Mutations in a nanobody against a DUF1491 family protein

The target was a DUF1491 family protein from Alphaproteobacteria: MSARLKTEIWVAAMIRRYEAQGVPVMVIAKGDVDGGAVLVKHNRFAAGCRLYAQVRTPEGAAAWMAVAGGDKAGDDARAQEMACDDYIRRERDIDPDVWAIEVEDARGVFTPDGAVVS

The starting nanobody, numbered sequentially like the target, was: QVQLVESGGGLVQPGRSLRLSCAASGYILIGAHYAWYRQAPGKQRELVASISSRGRMKYADSVKGRFTISRDNGKNTVYLQMNSLKPEDTAVYYCNVKRLDYWGQGTQVTVSS

Backbone model:
């Protein structure tokens, strides 16, 4: 079983990685610094918006799951972003330990680190 | 794509105990927040207990002191220990992952003489 980075460190590393590529990454809501789970809002502006949650596959591997926004919220980018924001708000109301970060990625260079399940 | 399977329900006499289990499988949310709800015939589903990813527990007033929620993250299983059962505890008990609004099929608990 691999050691997991503290969430605060992981978030800081992600911010630096994408800042170096000209992709702003912002903390929408700070959660538990040691072990809070992370929601990633991938905002492509006119190209759409999708929210990812951290999951474990049946095999035990780390992965990401699209949980809000995207085509399931319709074709309108504003509606997709609103669905993501609504999910974040509801999650934060239930569990303040969860982090939410936003990746502002008009160019589409962001990819979640690891497998993505839909 | 998480599955929740409740077990441990049954028919018991007042004052006895039952332990419910909720096994989660498939894609498991990291940091999942679990809850137990119950629904008696003709009534709305009500929250019984919840447990956060960090182990913070909450209970409905009607079960406080009698029920204990716990989790085993290594087994992806959540438990509800129900002591000093009363007839008003009779209901179908459901497990829930709040983030994804996923529900199990429920397990019947009947407390009767």
């Amino acid at each position: 079983m691999s050691a997991r980075l503290k969430t605060e460190i992981w978030v800081a590393a992600m911010i630096r990685r994408y800042e170096a590529q000209g992709v702003p990454v912002m903390v929408i809501a700070k959660g538990d610094v040691d072990g809070g789970a992370v929601l990633v809002k991938h905002n492509r502006f006119a190209a759409g918006c999708r929210l990812y949650a951290q999951v474990r596959t049946p095999e035990g591997a780390a992965a990401w799951m699209a949980v809000a926004g995207g085509d399931k919220a319709g074709d309108d980018a504003r509606a997709q972003e609103m669905a993501c924001d609504d999910y974040i708000r509801r999650e934060r109301d239930i569990d303040p330990d969860v982090w939410a970060i936003e990746v502002e990625d008009a160019r589409g260079v962001f990819t979640p680190d690891g497998a993505v399940v839909s | 794509q998480v599955q929740l399977v409740e077990s441990g329900g049954g028919l018991v006499q007042p004052g006895r105990s039952l332990r419910l289990s909720c096994a989660a499988s498939g894609y498991i949310l990291i940091g999942a927040h679990y809850a137990w709800y119950r629904q008696a015939p003709g009534k709305q589903r009500e929250l019984v207990a919840s447990i956060s990813s960090r182990g913070r527990m909450k209970y409905a007033d009607s079960v406080k002191g009698r029920f204990t929620i716990s989790r085993d993250n290594g087994k992806n299983t959540v438990y509800l220990q129900m002591n000093s059962l009363k007839p008003e505890d009779t209901a179908v008990y459901y497990c829930n992952v709040k983030r994804l609004d996923y529900w199990g099929q429920g397990t019947q608990v009947t407390v009767s003489s």

All structures and outcomes were obtained by computation, and none by experiment.

The first step mutated binder Arg99 to Gly in CDR3. The arginine side chain had formed a salt bridge with target Glu91, and its backbone a hydrogen bond with target Tyr87. When it came to predicted binding, the design stayed where it was, and the starting sequence remained the baseline. Glycine kept only the backbone bond, suggesting that the salt bridge had brought little net benefit.

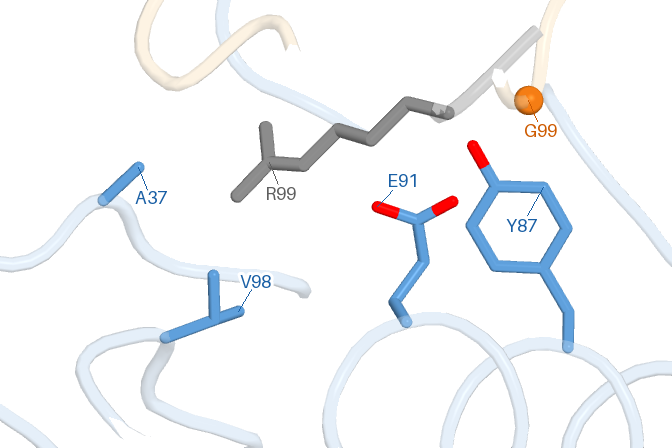
Arg99 to Gly near target Tyr87 and Glu91, with the old side chain gray, the new orange and target residues blue. Only one of the repeated predictions is pictured each time, with dashes for its possible hydrogen bonds; only those that persist from model to model count as bonds in the text.

The next step changed binder Ile30 to His in CDR1. Isoleucine had rested against target Gln54 and Val55, bonding backbone to backbone with Gln54. The mutation yielded a looser predicted binder. No reliable pose emerged, but the polar ring may have been a poor substitute for an aliphatic group beside this target strand.

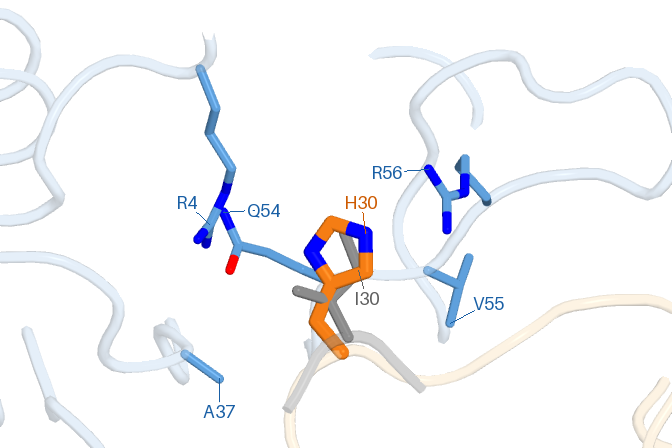
Ile30 to His, with target Gln54, Val55 and Arg56.

Binder Leu100 to Ala shortened a side chain that had touched target Val67. The computed effect on binding was neutral, and leucine was retained. Alanine lost that contact but made a backbone hydrogen bond to target Tyr87, so the packing was probably either modest in value or compensated.

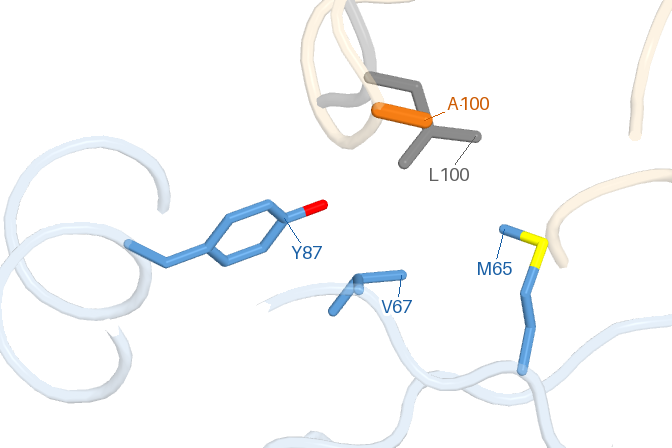
Leu100 to Ala, with target Met65, Val67 and Tyr87.

Binder Gly26 to Ser was tried where CDR1 had grazed target Arg56, Thr57 and Pro58; modelled binding dropped. The variant could not be placed with confidence. Glycine permits backbone angles that other residues resist, and the loop may have needed them.

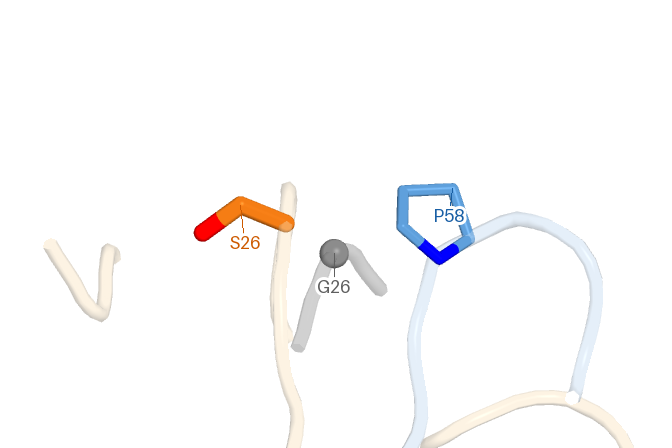
Gly26 to Ser, with target Pro58.

One step combined binder Tyr27 to His, His33 to Glu, Arg56 to Lys and Arg99 to Trp. On the target, the tyrosine had touched Thr57, Pro58, Met65 and Val117, and the histidine Ile94. Binder Arg56 had paired with target Asp95 and Asp97, and binder Arg99 with target Glu91. With this set, predicted binding got worse. The pose was uncertain and no mutation could be singled out, although a new carboxylate near acidic target residues was a plausible liability.

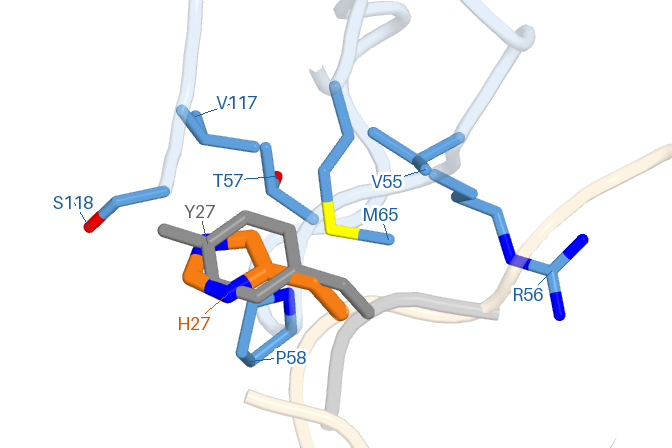
Tyr27 to His, with target Thr57, Pro58, Met65 and Val117.

Another step joined binder Leu29 to Ile, Ile30 to Gly, Lys98 to Val and Leu100 to Asp. The first two positions had lain along the target strand around Gln54, Leu29 only loosely, while the others had touched target Ile94 and Val67, respectively. Together the mutations yielded a weaker binder in the model. The new contacts were unresolved, but losing hydrophobic side chains at binder positions 30 and 100 may have contributed.

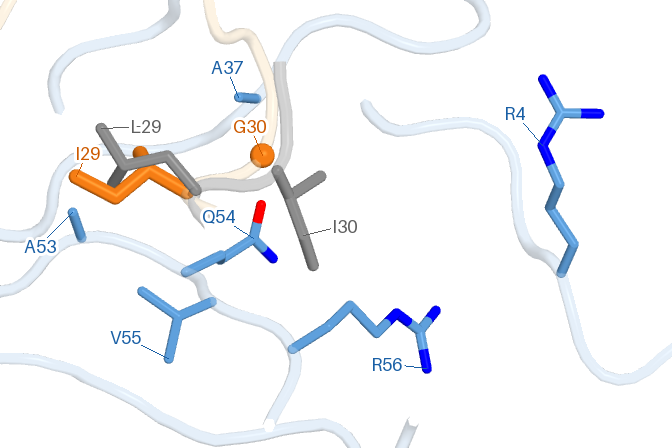
Ile30 to Gly and Leu29 to Ile, with target Ala53, Gln54 and Val55.

Binder Ser53 to Arg enlarged a CDR2 residue that had just reached target Asp95. Judged against the baseline, the effect was a reduction in predicted binding. No dependable pose was found. Despite the attractive charge nearby, arginine may have been too bulky here.

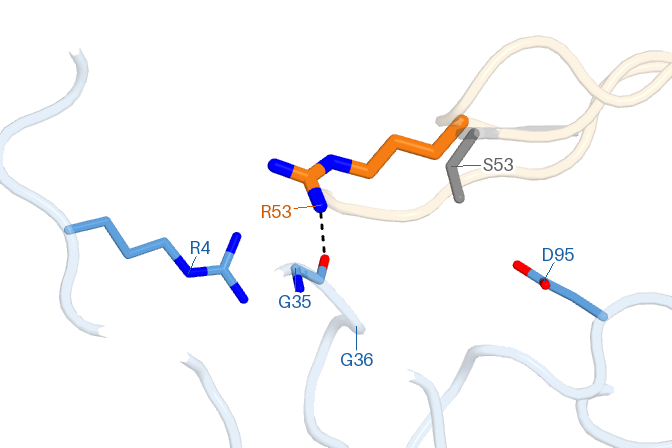
Ser53 to Arg, with target Arg4, Gly35, Gly36 and Asp95.

Next came binder Leu29 to Gly, Arg54 to Trp, Arg56 to His and Arg99 to Tyr. The leucine had skimmed target Ala53 through Val55, and the arginines had formed salt bridges with target Asp32, Glu91, Asp95 and Asp97. These were tried together; binding fell sharply, according to the model. The pose was unreliable and the causes inseparable, though removing so much positive charge opposite an acidic surface probably hurt.

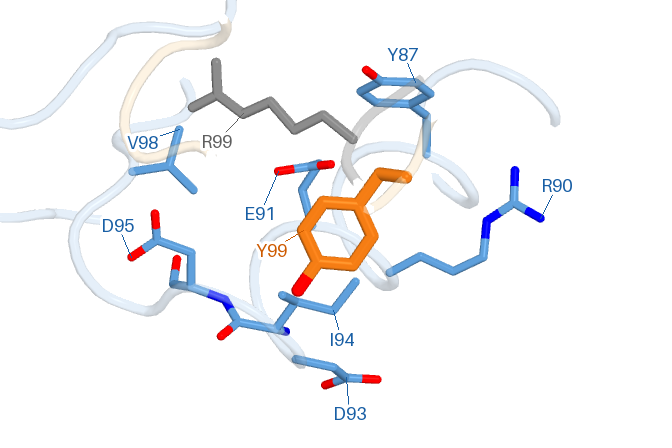
Arg99 to Tyr, with the variant laid onto the earlier pose near target Tyr87, Arg90, Glu91 and Ile94.

Binder Ile30 to Asp put a charge where isoleucine had met target Gln54 and Val55. Here, predicted binding got worse. The contacts could not be assigned, but the result agreed with that for histidine in suggesting a preference for a nonpolar side chain.

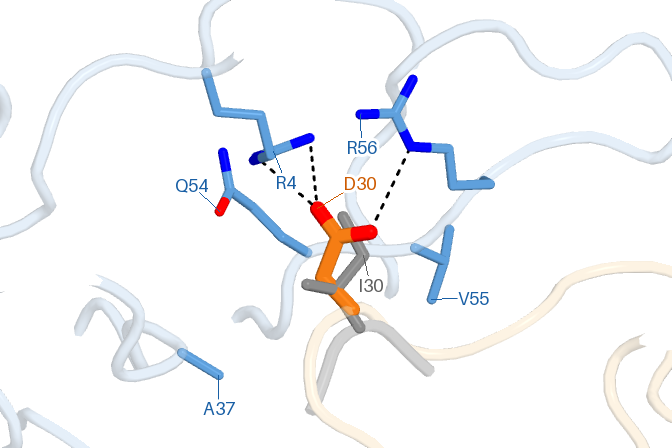
Ile30 to Asp, with target Ala37, Gln54 and Val55.

Binder Gly26 to His introduced a ring at the glancing contact with target Arg56 through Pro58. Applied to the baseline, it yielded a looser predicted binder. The pose was ill defined, and as with serine, crowding or backbone strain was a possible cause.

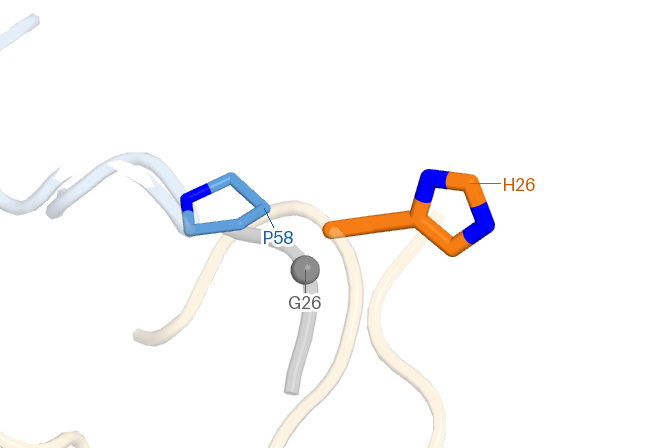
Gly26 to His, with target Pro58.

Binder Gly26 to Trp placed a larger ring at the same site beside target Pro58. The effect on computed binding was a reduction, again without a trustworthy pose. Since small and large replacements had all lost ground, the lack of a side chain seemed to be what mattered.

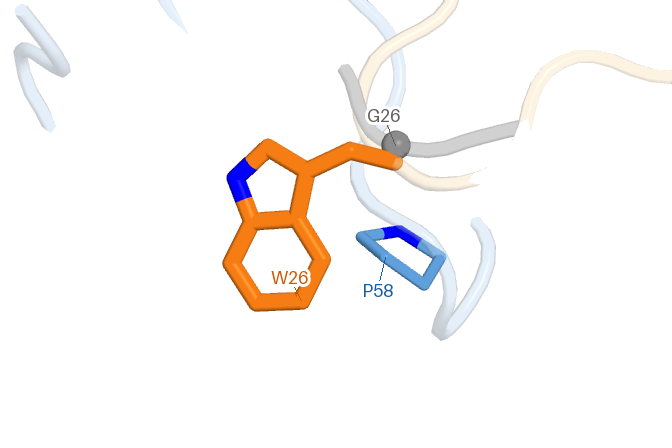
Gly26 to Trp, with target Pro58.

Binder Arg99 to Ile was tried at the position that had bonded to target Tyr87 and Glu91; modelled binding rose greatly, and the variant became the baseline. Isoleucine nestled against Tyr87, Arg90, Glu91 and Ile94 of the target helix. Binder Tyr27, Arg54 and Leu100 also gained contacts with target Val55, Gly35 and Tyr87, respectively. Charged residues have hydrocarbon stems, and this helical face apparently rewarded a compact hydrophobic partner. Because glycine had been neutral, the gain probably came from the added packing rather than from the removal of arginine.

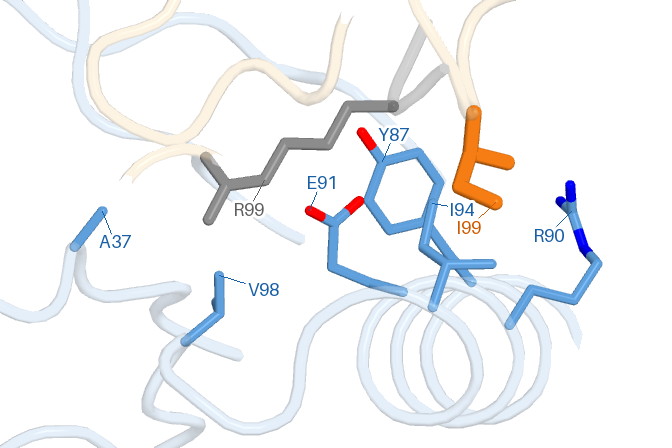
Arg99 to Ile, with target Tyr87, Arg90, Glu91 and Ile94.

Binder Ile30 to Leu altered a residue that now touched target Gln54, Val55 and Arg56. As for predicted binding, it stayed level, and isoleucine was kept. Leucine preserved those contacts and the backbone bond to target Gln54, suggesting that aliphatic character mattered more than the position of the branch.

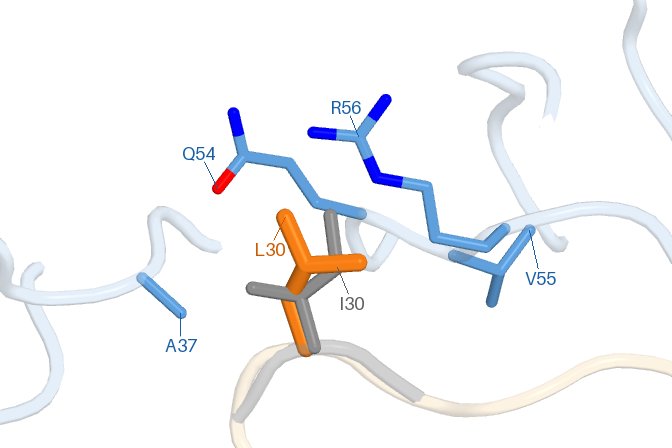
Ile30 to Leu, with target Gln54, Val55 and Arg56.

The following step combined binder Gly31 to Leu, Ala32 to Leu, Ser52 to Thr and Arg54 to Lys. The glycine had only brushed target residues including Ala37, Glu91 and Val98, and the alanine had lacked a steady partner. The serine had grazed target Asp95 and Asp97, while the arginine had paired with target Asp32 and touched Gly35 and Asp97. The set yielded a tighter predicted binder and became the baseline.

Binder Leu31 now pressed against target Ala37, Glu91 and Val98, while binder Leu32 made no lasting contact. Binder Thr52 reached target Ile94, and binder Lys54 formed salt bridges with target Asp95 and Asp97. Binder His33 gained a hydrogen bond to target Glu91, and binder Ser53 lost its bond to target Asp95. Filled space and rearranged charge pairs could both have helped, but no mutation was tested alone.

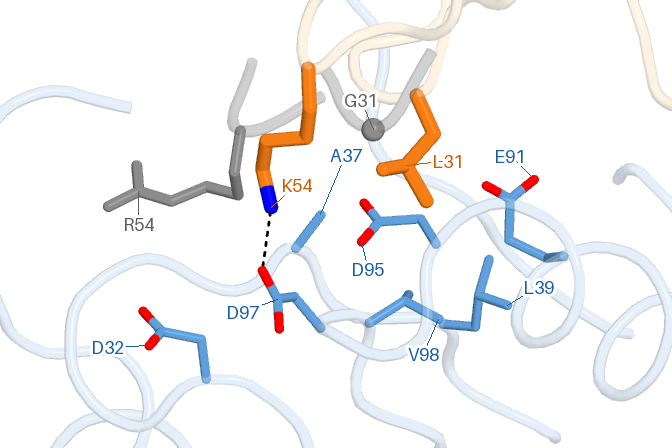
Gly31 to Leu and Arg54 to Lys, with target Ala37, Glu91, Asp95, Asp97 and Val98.

Binder His33 to Asn replaced the ring that had bonded to target Glu91 and leaned on target Ile94. Against the baseline, the effect was a large reduction in predicted binding. Asparagine bonded to target Asp95 instead, and the pose shifted. Histidine's combination of reach and packing had probably helped to hold the nanobody in register.

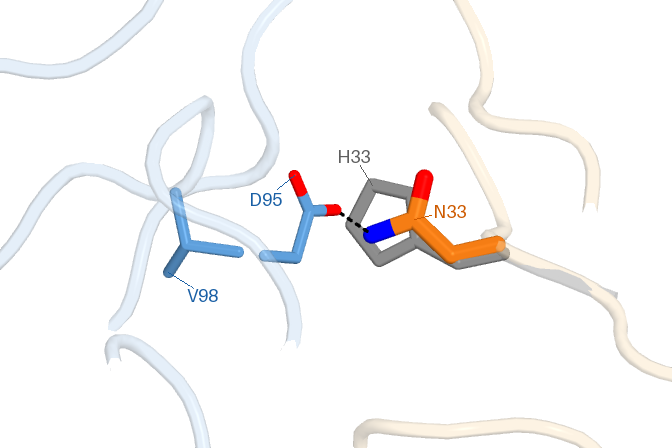
His33 to Asn, with the old binder laid onto the new pose near target Asp95 and Val98.

Binder Ile28 to Leu was tried at a residue bonded backbone to backbone with target Arg56; computed binding dropped steeply. That bond survived, while binder Gln1 lost contacts with target Met65 and Ser118, and binder Tyr27 picked up target Met65. These changes did not readily explain so large a loss. Isoleucine's beta branching may have supported an extended backbone.

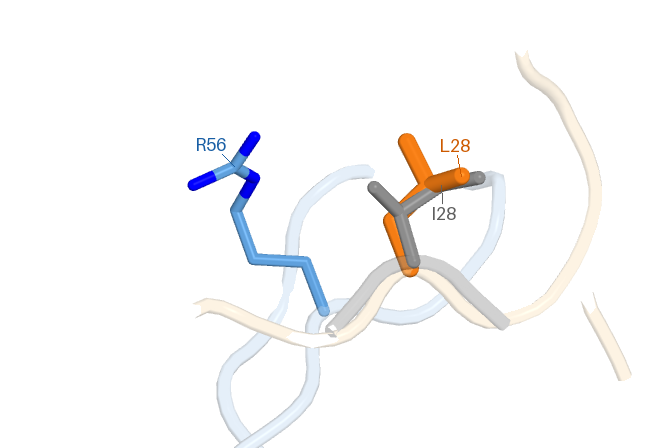
Ile28 to Leu, with target Arg56.

Binder Ser53 to Ala removed a hydroxyl from a residue in faint contact with target Asp95. In this case, expected binding stayed where it was, and serine was kept. Alanine had no consistent partner, so the hydroxyl appeared dispensable.

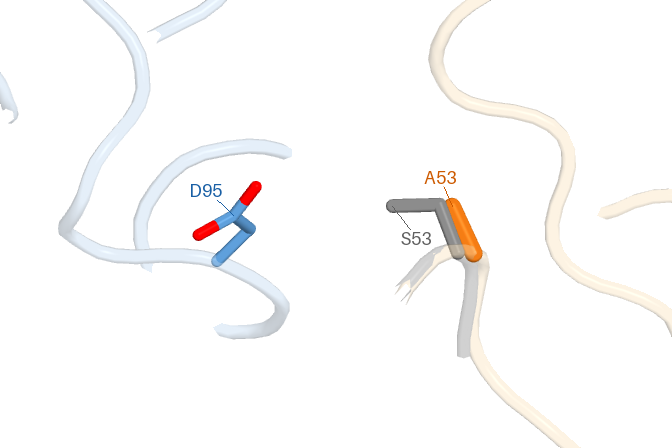
Ser53 to Ala, with target Asp95.

Binder Lys98 to Gln neutralized a residue that by then scarcely reached target Ile94. The mutation yielded a tighter binder in the model and was carried forward. Glutamine touched target Ile94 just as lightly, while binder Gln1 lost its bond to target Ser118 and binder Leu100 its contact with target Tyr87. The contacts did not explain the gain.

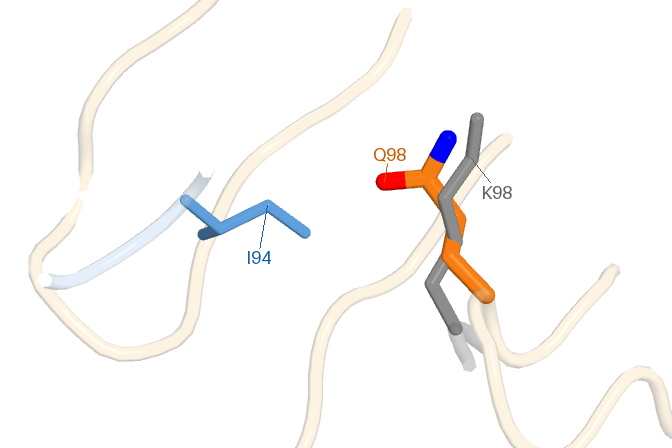
Lys98 to Gln, with target Ile94.

The best design thus carried Leu31, Leu32, Thr52, Lys54, Gln98 and Ile99. It had a confidently modelled interface and was predicted to bind far better than the start. Its sequence was: QVQLVESGGGLVQPGRSLRLSCAASGYILILLHYAWYRQAPGKQRELVASITSKGRMKYADSVKGRFTISRDNGKNTVYLQMNSLKPEDTAVYYCNVQILDYWGQGTQVTVSS

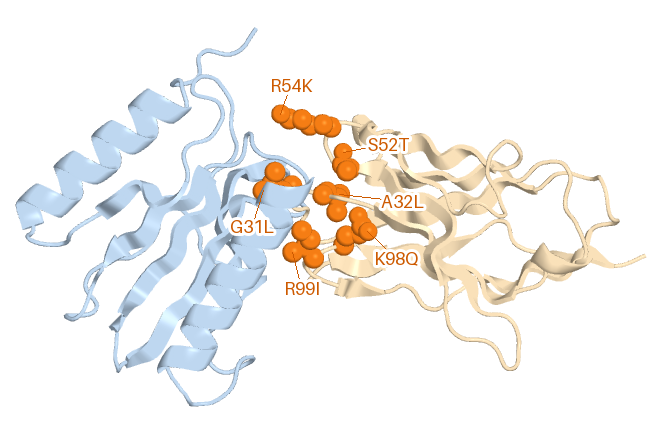
The whole final complex, with the target pale blue, the binder pale orange and side chains that differ from the start as orange spheres.

Taken together, the predictions favored a binder that paired its CDR1 backbone with target Gln54 and Arg56 and covered the target helix from Tyr87 to Ile94. Along the strand, they favored binder Ile28 specifically and Ile or Leu at position 30, with Gly26 preserved and Tyr27 lying against target Pro58. At the helix, they favored hydrophobic Ile99 and hydrogen-bonding His33 on the binder, and Gln over Lys at position 98 for reasons unclear. Binder Leu31, Leu32, Thr52 and Lys54 were supported only as a group, which added nonpolar packing and set a positive charge against target Asp95 and Asp97. The changes to avoid in the binder, according to the predictions, were a side chain at position 26, leucine at 28, polar or charged residues at 30, asparagine at 33 and arginine at 53.